# Nanobody variants against a bacterial copper chaperone

Target, a bacterial copper chaperone: MLTLKVDGMSCNHCVETITKAIHTVDAEAGVQVDLGQGLVNVKSHAASESIKSAISDSGFDVVNAVTSAMH

Starting nanobody (both chains are numbered sequentially): QVQLVESGGGLVQAGGSLRLSCAASGFTSSRGVYAWYRQAPGKEREWVAAITSSRGYTKYADSVKGRFTISRDNAKNTVYLQMNSLKPEDTAVYYCYVLRFDEYWGQGTQVTVSA

Modelled complex:
Amino acid sequence: MLTLKVDGMSCNHCVETITKAIHTVDAEAGVQVDLGQGLVNVKSHAASESIKSAISDSGFDVVNAVTSAMH
Amino acid sequence: QVQLVESGGGLVQAGGSLRLSCAASGFTSSRGVYAWYRQAPGKEREWVAAITSSRGYTKYADSVKGRFTISRDNAKNTVYLQMNSLKPEDTAVYYCYVLRFDEYWGQGTQVTVSA
Repeated sequence: MLTLKVDGMSCNHCVETITKAIHTVDAEAGVQVDLGQGLVNVKSHAASESIKSAISDSGFDVVNAVTSAMH
Repeated sequence: QVQLVESGGGLVQAGGSLRLSCAASGFTSSRGVYAWYRQAPGKEREWVAAITSSRGYTKYADSVKGRFTISRDNAKNTVYLQMNSLKPEDTAVYYCYVLRFDEYWGQGTQVTVSA
């Protein structure tokens, strides 16, 4: 489980874009987005750097990996 | 106006090669998640390969790994798919895809591989 803090997520369209970005590099990834906390939880076999790169290139800012705010 | 235009498709014998190009225009930036998808008649569209623009991370479907190579030319805002060792099962319409805030699809280019 990879948990990322992502800036720039303000609406439901952002959830769709981030989910599509991750699925473009790993179609079988589990993705859950928490808009309120700005968190993206990813269950994927892909390297974490490819996941971060996909989110970043789709138009969002990956700030860091976060461990404690998964609720 | 944003546009994706694919080219390079055609008819080729099994074992042959083709290089697809996808020219992106109307974007303010070349950043994005770029991919190729394909759809054979009567089948669902399937993912083929992807590349991230900034770091250049690539991923391939198992069915094409080792035969296909995705690449980009940032200066031309163009993505390529080099297809080698083509098989009849690679026959499909190939679609260019870009994700940057919104998703964008090309109209597709036909690739036909004869036995």

All structures and binding outcomes here are computed predictions, not measurements.

1. The first variant combines S53→I in CDR2 with L99→V, D102→Y and E103→W in CDR3. Binder S53 hydrogen-bonds to target D57, L99 packs against target T17, K20, A21 and S58, D102 hydrogen-bonds to target H13, and E103 forms a salt bridge with target K20. The set is predicted to be advantageous and becomes the parent, the design to which further mutations are added. I53 keeps only its backbone bond and V99 touches less, but Y102 meets target H13 and W103 covers target H13, E16, T17 and K20. Broad aromatic packing probably outweighs the lost polar contacts.

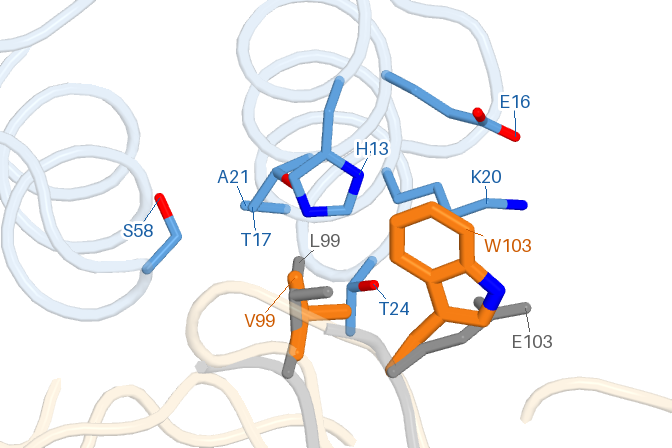
L99→V and E103→W beside target H13, E16, T17 and K20, with old side chains gray, new ones orange and target residues blue. Only one of the repeated predictions is pictured each time, with dashes for its possible hydrogen bonds; a bond that most other predictions lack is treated as absent in the text.

2. G32→N alters a backbone hydrogen-bond partner of target D57 in CDR1, and R55→Y removes a CDR2 salt bridge to target E49. The calculation disfavors the pair. Y55 bonds to target E49 and S53, while N32 only grazes target D57. Losing either the charge pair or the backbone bond could be responsible.

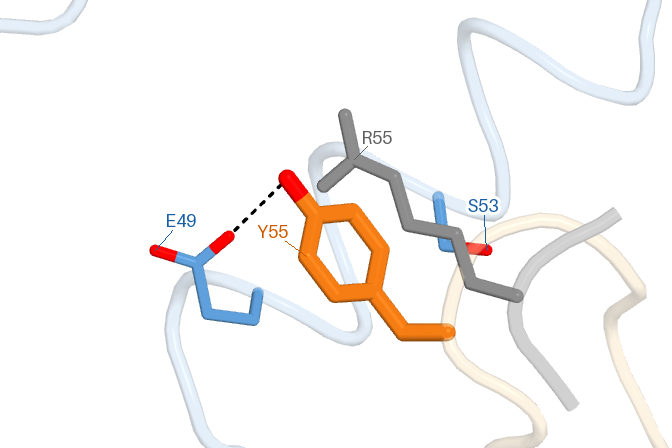
R55→Y near target E49 and S53.

3. I53→Y accompanies R55→Y, changing residues that contact target D57 and E49, respectively. This variant scores below the parent. Y53 adds packing on target D57, but Y55 scarcely reaches the target, again suggesting a cost to losing the salt bridge.

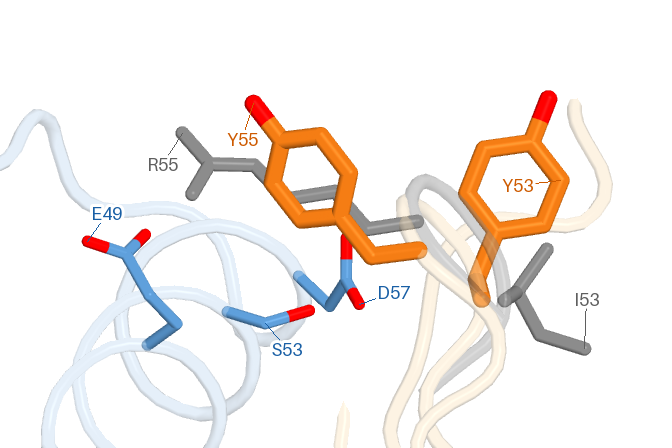
I53→Y and R55→Y with target E49, S53 and D57.

4. G32→F, V99→A, R100→Y and F101→V are tested together. G32 and F101 make backbone bonds to target D57 and S58, V99 packs on target K20 and A21, and R100 is peripheral. The combination is predicted to be severely damaging. No reliable pose emerges, so the cause cannot be located.

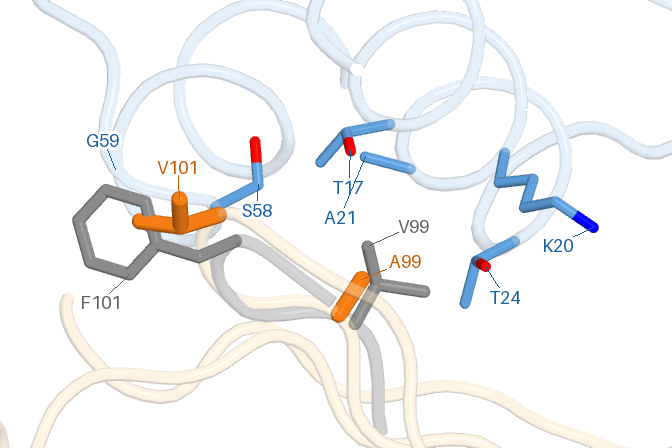
F101→V and V99→A near target T17, K20, A21 and S58.

5. V99→L enlarges a side chain resting on target K20 and A21, and Y102→E replaces the ring against target H13. These mutations are expected to hurt. L99 additionally reaches target S58, whereas E102 almost loses target H13, making the missing ring the likelier cause.

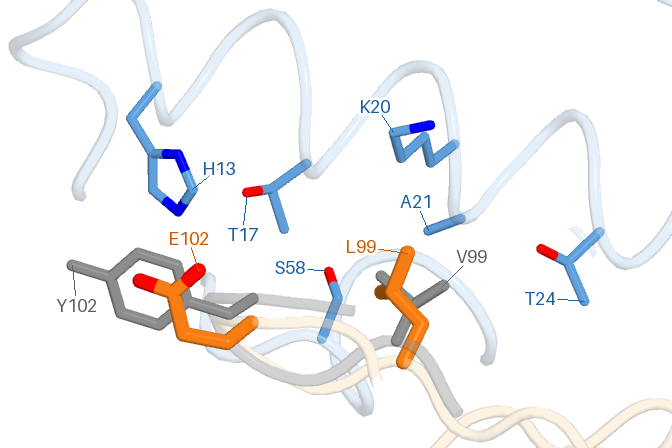
V99→L and Y102→E with target H13, K20, A21 and S58.

6. The next variant carries Y57→S, V99→L, F101→M and W103→E. Y57 lies on target E49, S50 and S53, V99 and W103 on the target helix around K20, and F101 bonds to target H13, T17 and S58. It scores far below the parent. M101 preserves those backbone bonds and L99 gains contacts, but S57 retains only target S50, and E103 only target K20. Shrinking both aromatic patches plausibly explains the drop.

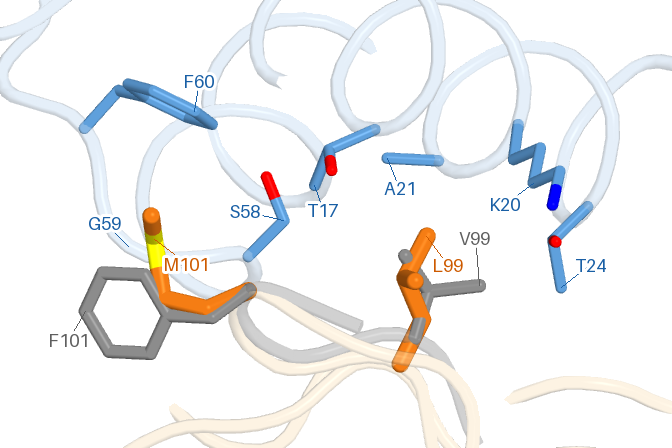
V99→L and F101→M near target A21, S58, G59 and F60.

7. R55→V, Y97→V, F101→M and Y102→G change residues contacting target E49, T24, S58 and H13, respectively. The result is expected to be a weaker binder. V55 cannot form the salt bridge, V97 leaves the target, and M101 loses the bonds to target H13 and T17. G102 and the neighboring W103 both lose target H13, so the ring at 102 may help position the tryptophan.

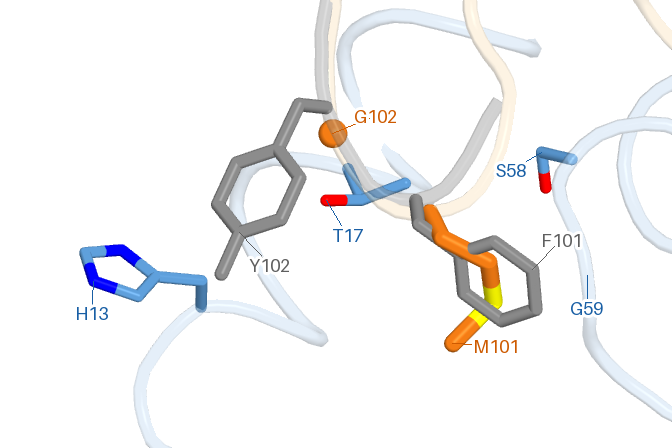
F101→M and Y102→G with target H13, T17, S58 and G59.

8. Y57→S, V99→L and W103→E recur with F101 intact, altering the contacts around target S50 and K20. The calculation strongly disfavors this variant. S57 and E103 again cover less surface, despite the restored salt bridge to target K20. The comparable drop in variant 6 therefore does not require F101→M.

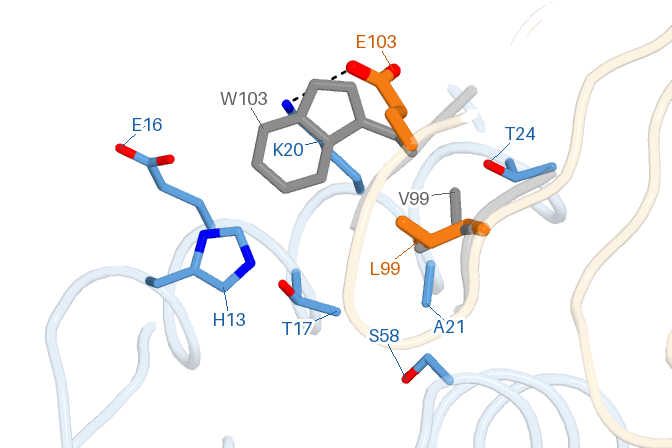
V99→L and W103→E beside target H13, E16, T17 and K20.

9. G32→T changes the backbone partner of target D57, while K59→Y replaces a CDR2 lysine that only brushes target V25 and D26. The pair is expected to help and is carried forward. Y59 packs on target V25 and S50 and hydrogen-bonds to the latter, using both ring and hydroxyl. Since T32 loses the backbone bond, the tyrosine is the more likely contributor.

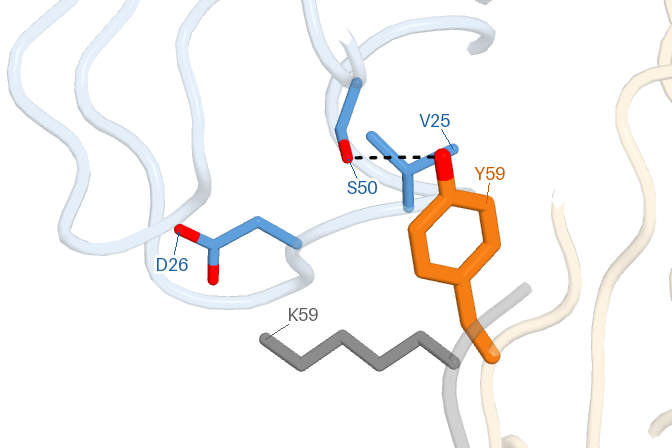
K59→Y near target V25, D26 and S50.

10. A35→H, T52→R, Y59→T and F101→L are combined. A35 sits just off target T24, T52 fits against target S53 and A54, Y59 covers target V25 and S50, and F101 bonds to target S58. The variant falls far below the parent in the calculation. Its pose is unreliable, although crowding by arginine at 52 and loss of the Y59 ring are plausible causes.

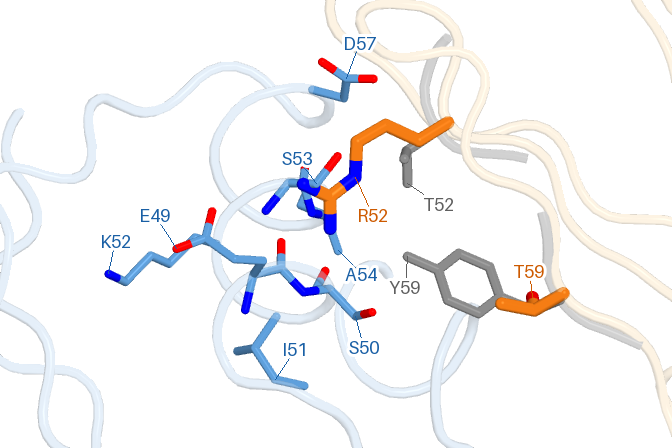
T52→R and Y59→T, superimposed on the parent's pose, near target S50, S53 and A54.

11. R31→N, Y97→R and F101→Y affect residues lying against target D57, close to target K20 and T24, and against target G59, respectively. They are predicted to be highly damaging. No trustworthy complex is obtained; an arginine near target K20 might be repelled, but this is conjecture.

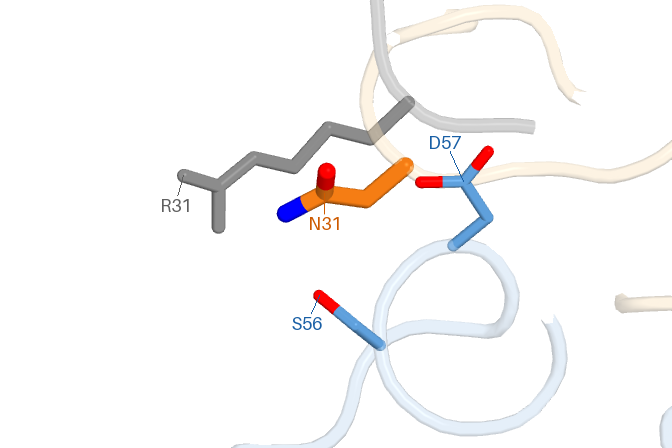
R31→N, superimposed on the parent's pose, near target S56 and D57.

12. Y59→K, Y102→E and W103→E replace the rings covering target V25, S50 and the stretch from H13 to K20. A much weaker binder is expected. K59 and E102 make only glancing contact, and E103 engages target K20 alone. Charged side chains appear to substitute poorly for this packing.

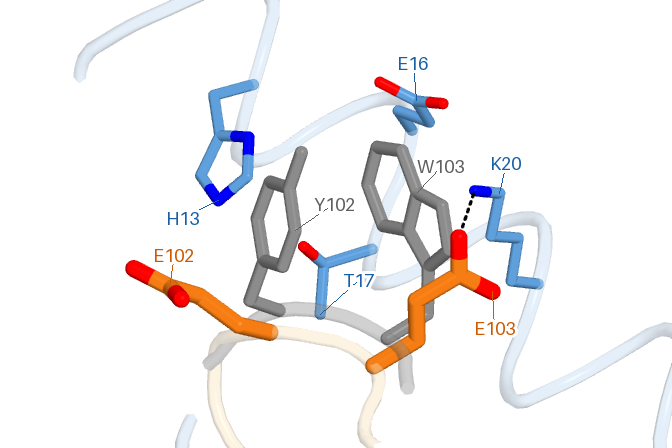
W103→E and Y102→E with target H13, E16, T17 and K20.

13. In CDR1, V33→N changes a residue packed against target T24, A54 and D57, and Y34→L changes one at the fringe of target T24. The pair is heavily disfavored by the calculation. No dependable pose results. Asparagine may suit this largely nonpolar contact poorly, or Y34 may support the loop.

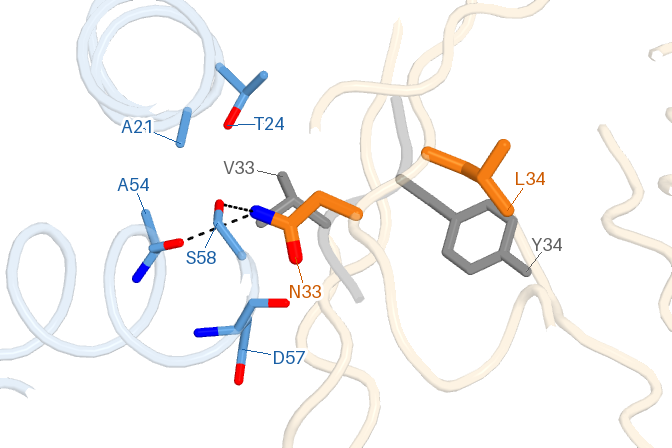
V33→N and Y34→L near target A21, T24, A54 and D57.

14. T32→G, R100→Y and F101→N are introduced together. T32 hardly contacts target D57, R100 bonds to that residue's backbone, and F101 bonds to target S58 and packs on target G59. This variant is expected to be a stronger binder and becomes the parent. G32 recovers its backbone bond, Y100 takes over the packing on target G59, and N101 keeps the bond to target S58. Position 101 thus seems to act mainly through its backbone, though no mutation can be credited individually.

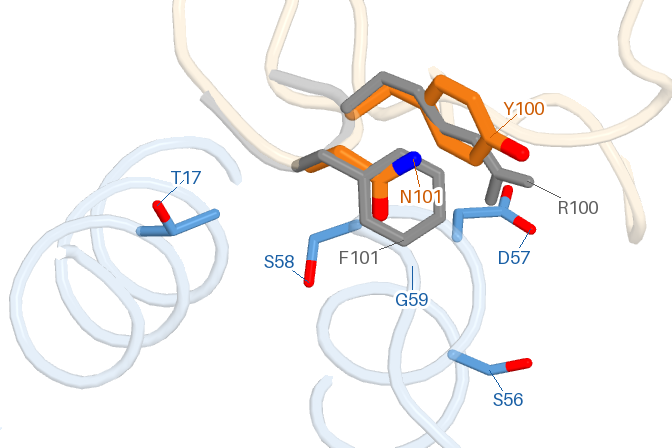
F101→N and R100→Y with target D57, S58 and G59.

15. I53→K and S54→H alter hydrogen-bond partners of target D57, and Y100→F removes the hydroxyl from the ring on target G59. The set is predicted to be tolerated, scoring level with the parent, which is retained. The backbone bonds and ring packing persist, suggesting that the lost S54 side-chain bond and Y100 hydroxyl matter little.

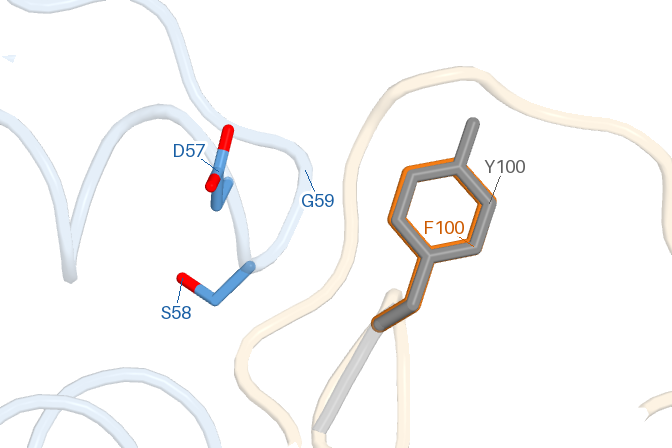
Y100→F near target D57, S58 and G59.

16. R31→N, A50→E and V99→I change residues touching target S56, D57 and G59, target T24, and target T17, K20 and A21, respectively. They are expected to hurt greatly. The pose is again uncertain. Glutamate may not fit where alanine meets target T24, and R31→N is shared with variant 11, but neither is tested alone.

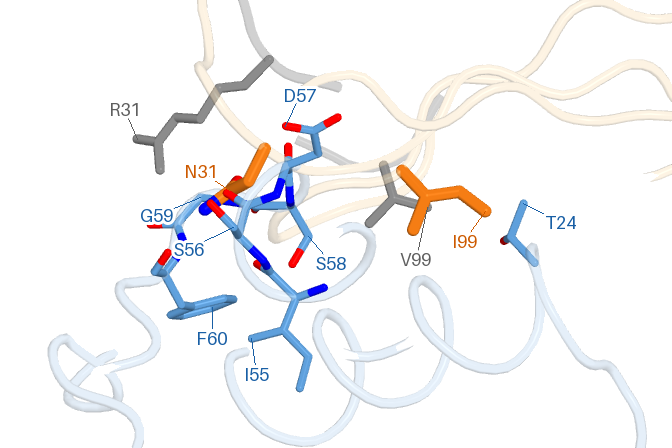
V99→I and R31→N, superimposed on the parent's pose, near target T24, S56, D57 and G59.

17. V33→I, I53→S, V99→L and W103→E alter the contacts with target T24, A54 and D57 and with the helix around target K20. The variant scores far below the parent. I33 and L99 touch more of the target and binder S53 keeps its backbone bond, but E103 gives up target H13, E16 and T17. Every variant carrying W103→E drops sharply, implicating the tryptophan without isolating it.

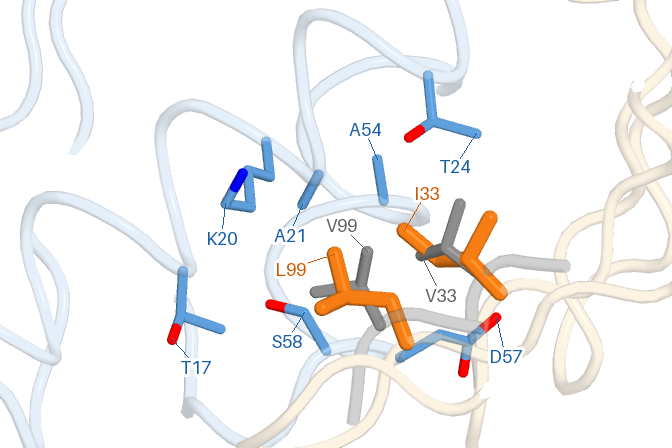
V33→I and V99→L among target K20, A21, T24, A54 and S58.

Variant 14 is the best design overall, with a confidently modelled interface, and is predicted to be a far stronger binder than the start. It carries S53→I, K59→Y, L99→V, R100→Y, F101→N, D102→Y and E103→W.

Final sequence: QVQLVESGGGLVQAGGSLRLSCAASGFTSSRGVYAWYRQAPGKEREWVAAITISRGYTYYADSVKGRFTISRDNAKNTVYLQMNSLKPEDTAVYYCYVVYNYWYWGQGTQVTVSA

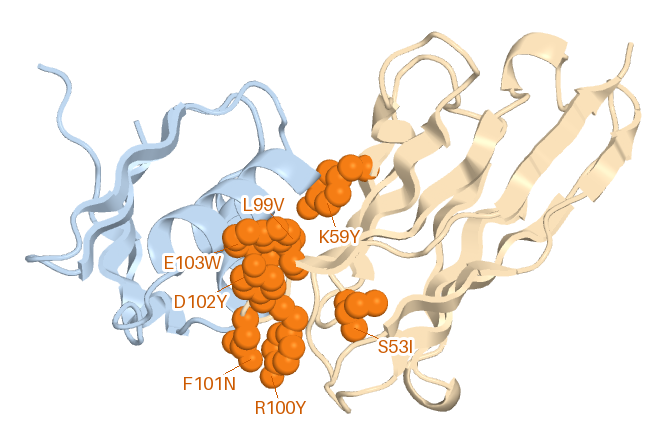
The final complex, with the target pale blue, the binder pale orange and side chains that differ from the start as orange spheres.

Against this target, the predictions favor aromatic side chains spread over the helical surface: binder W103 and Y102 on target H13 to K20, Y57 and Y59 around target V25, S50 and S53, and tyrosine or phenylalanine at 100 on target G59. Compact residues at binder positions 33, 50, 52 and 99 fill the space between. Backbone bonds from binder 32, 53, 54 and 101 hold target D57 and S58, with some side-chain freedom at the last three.

The calculations disfavor trading the rings at 57, 59, 102 and 103 for small or charged residues, even to gain a salt bridge with target K20. They also argue for keeping binder R31 and R55, although the R55 salt bridge is not evident in the final model. Because every variant combines mutations, these preferences remain inferences.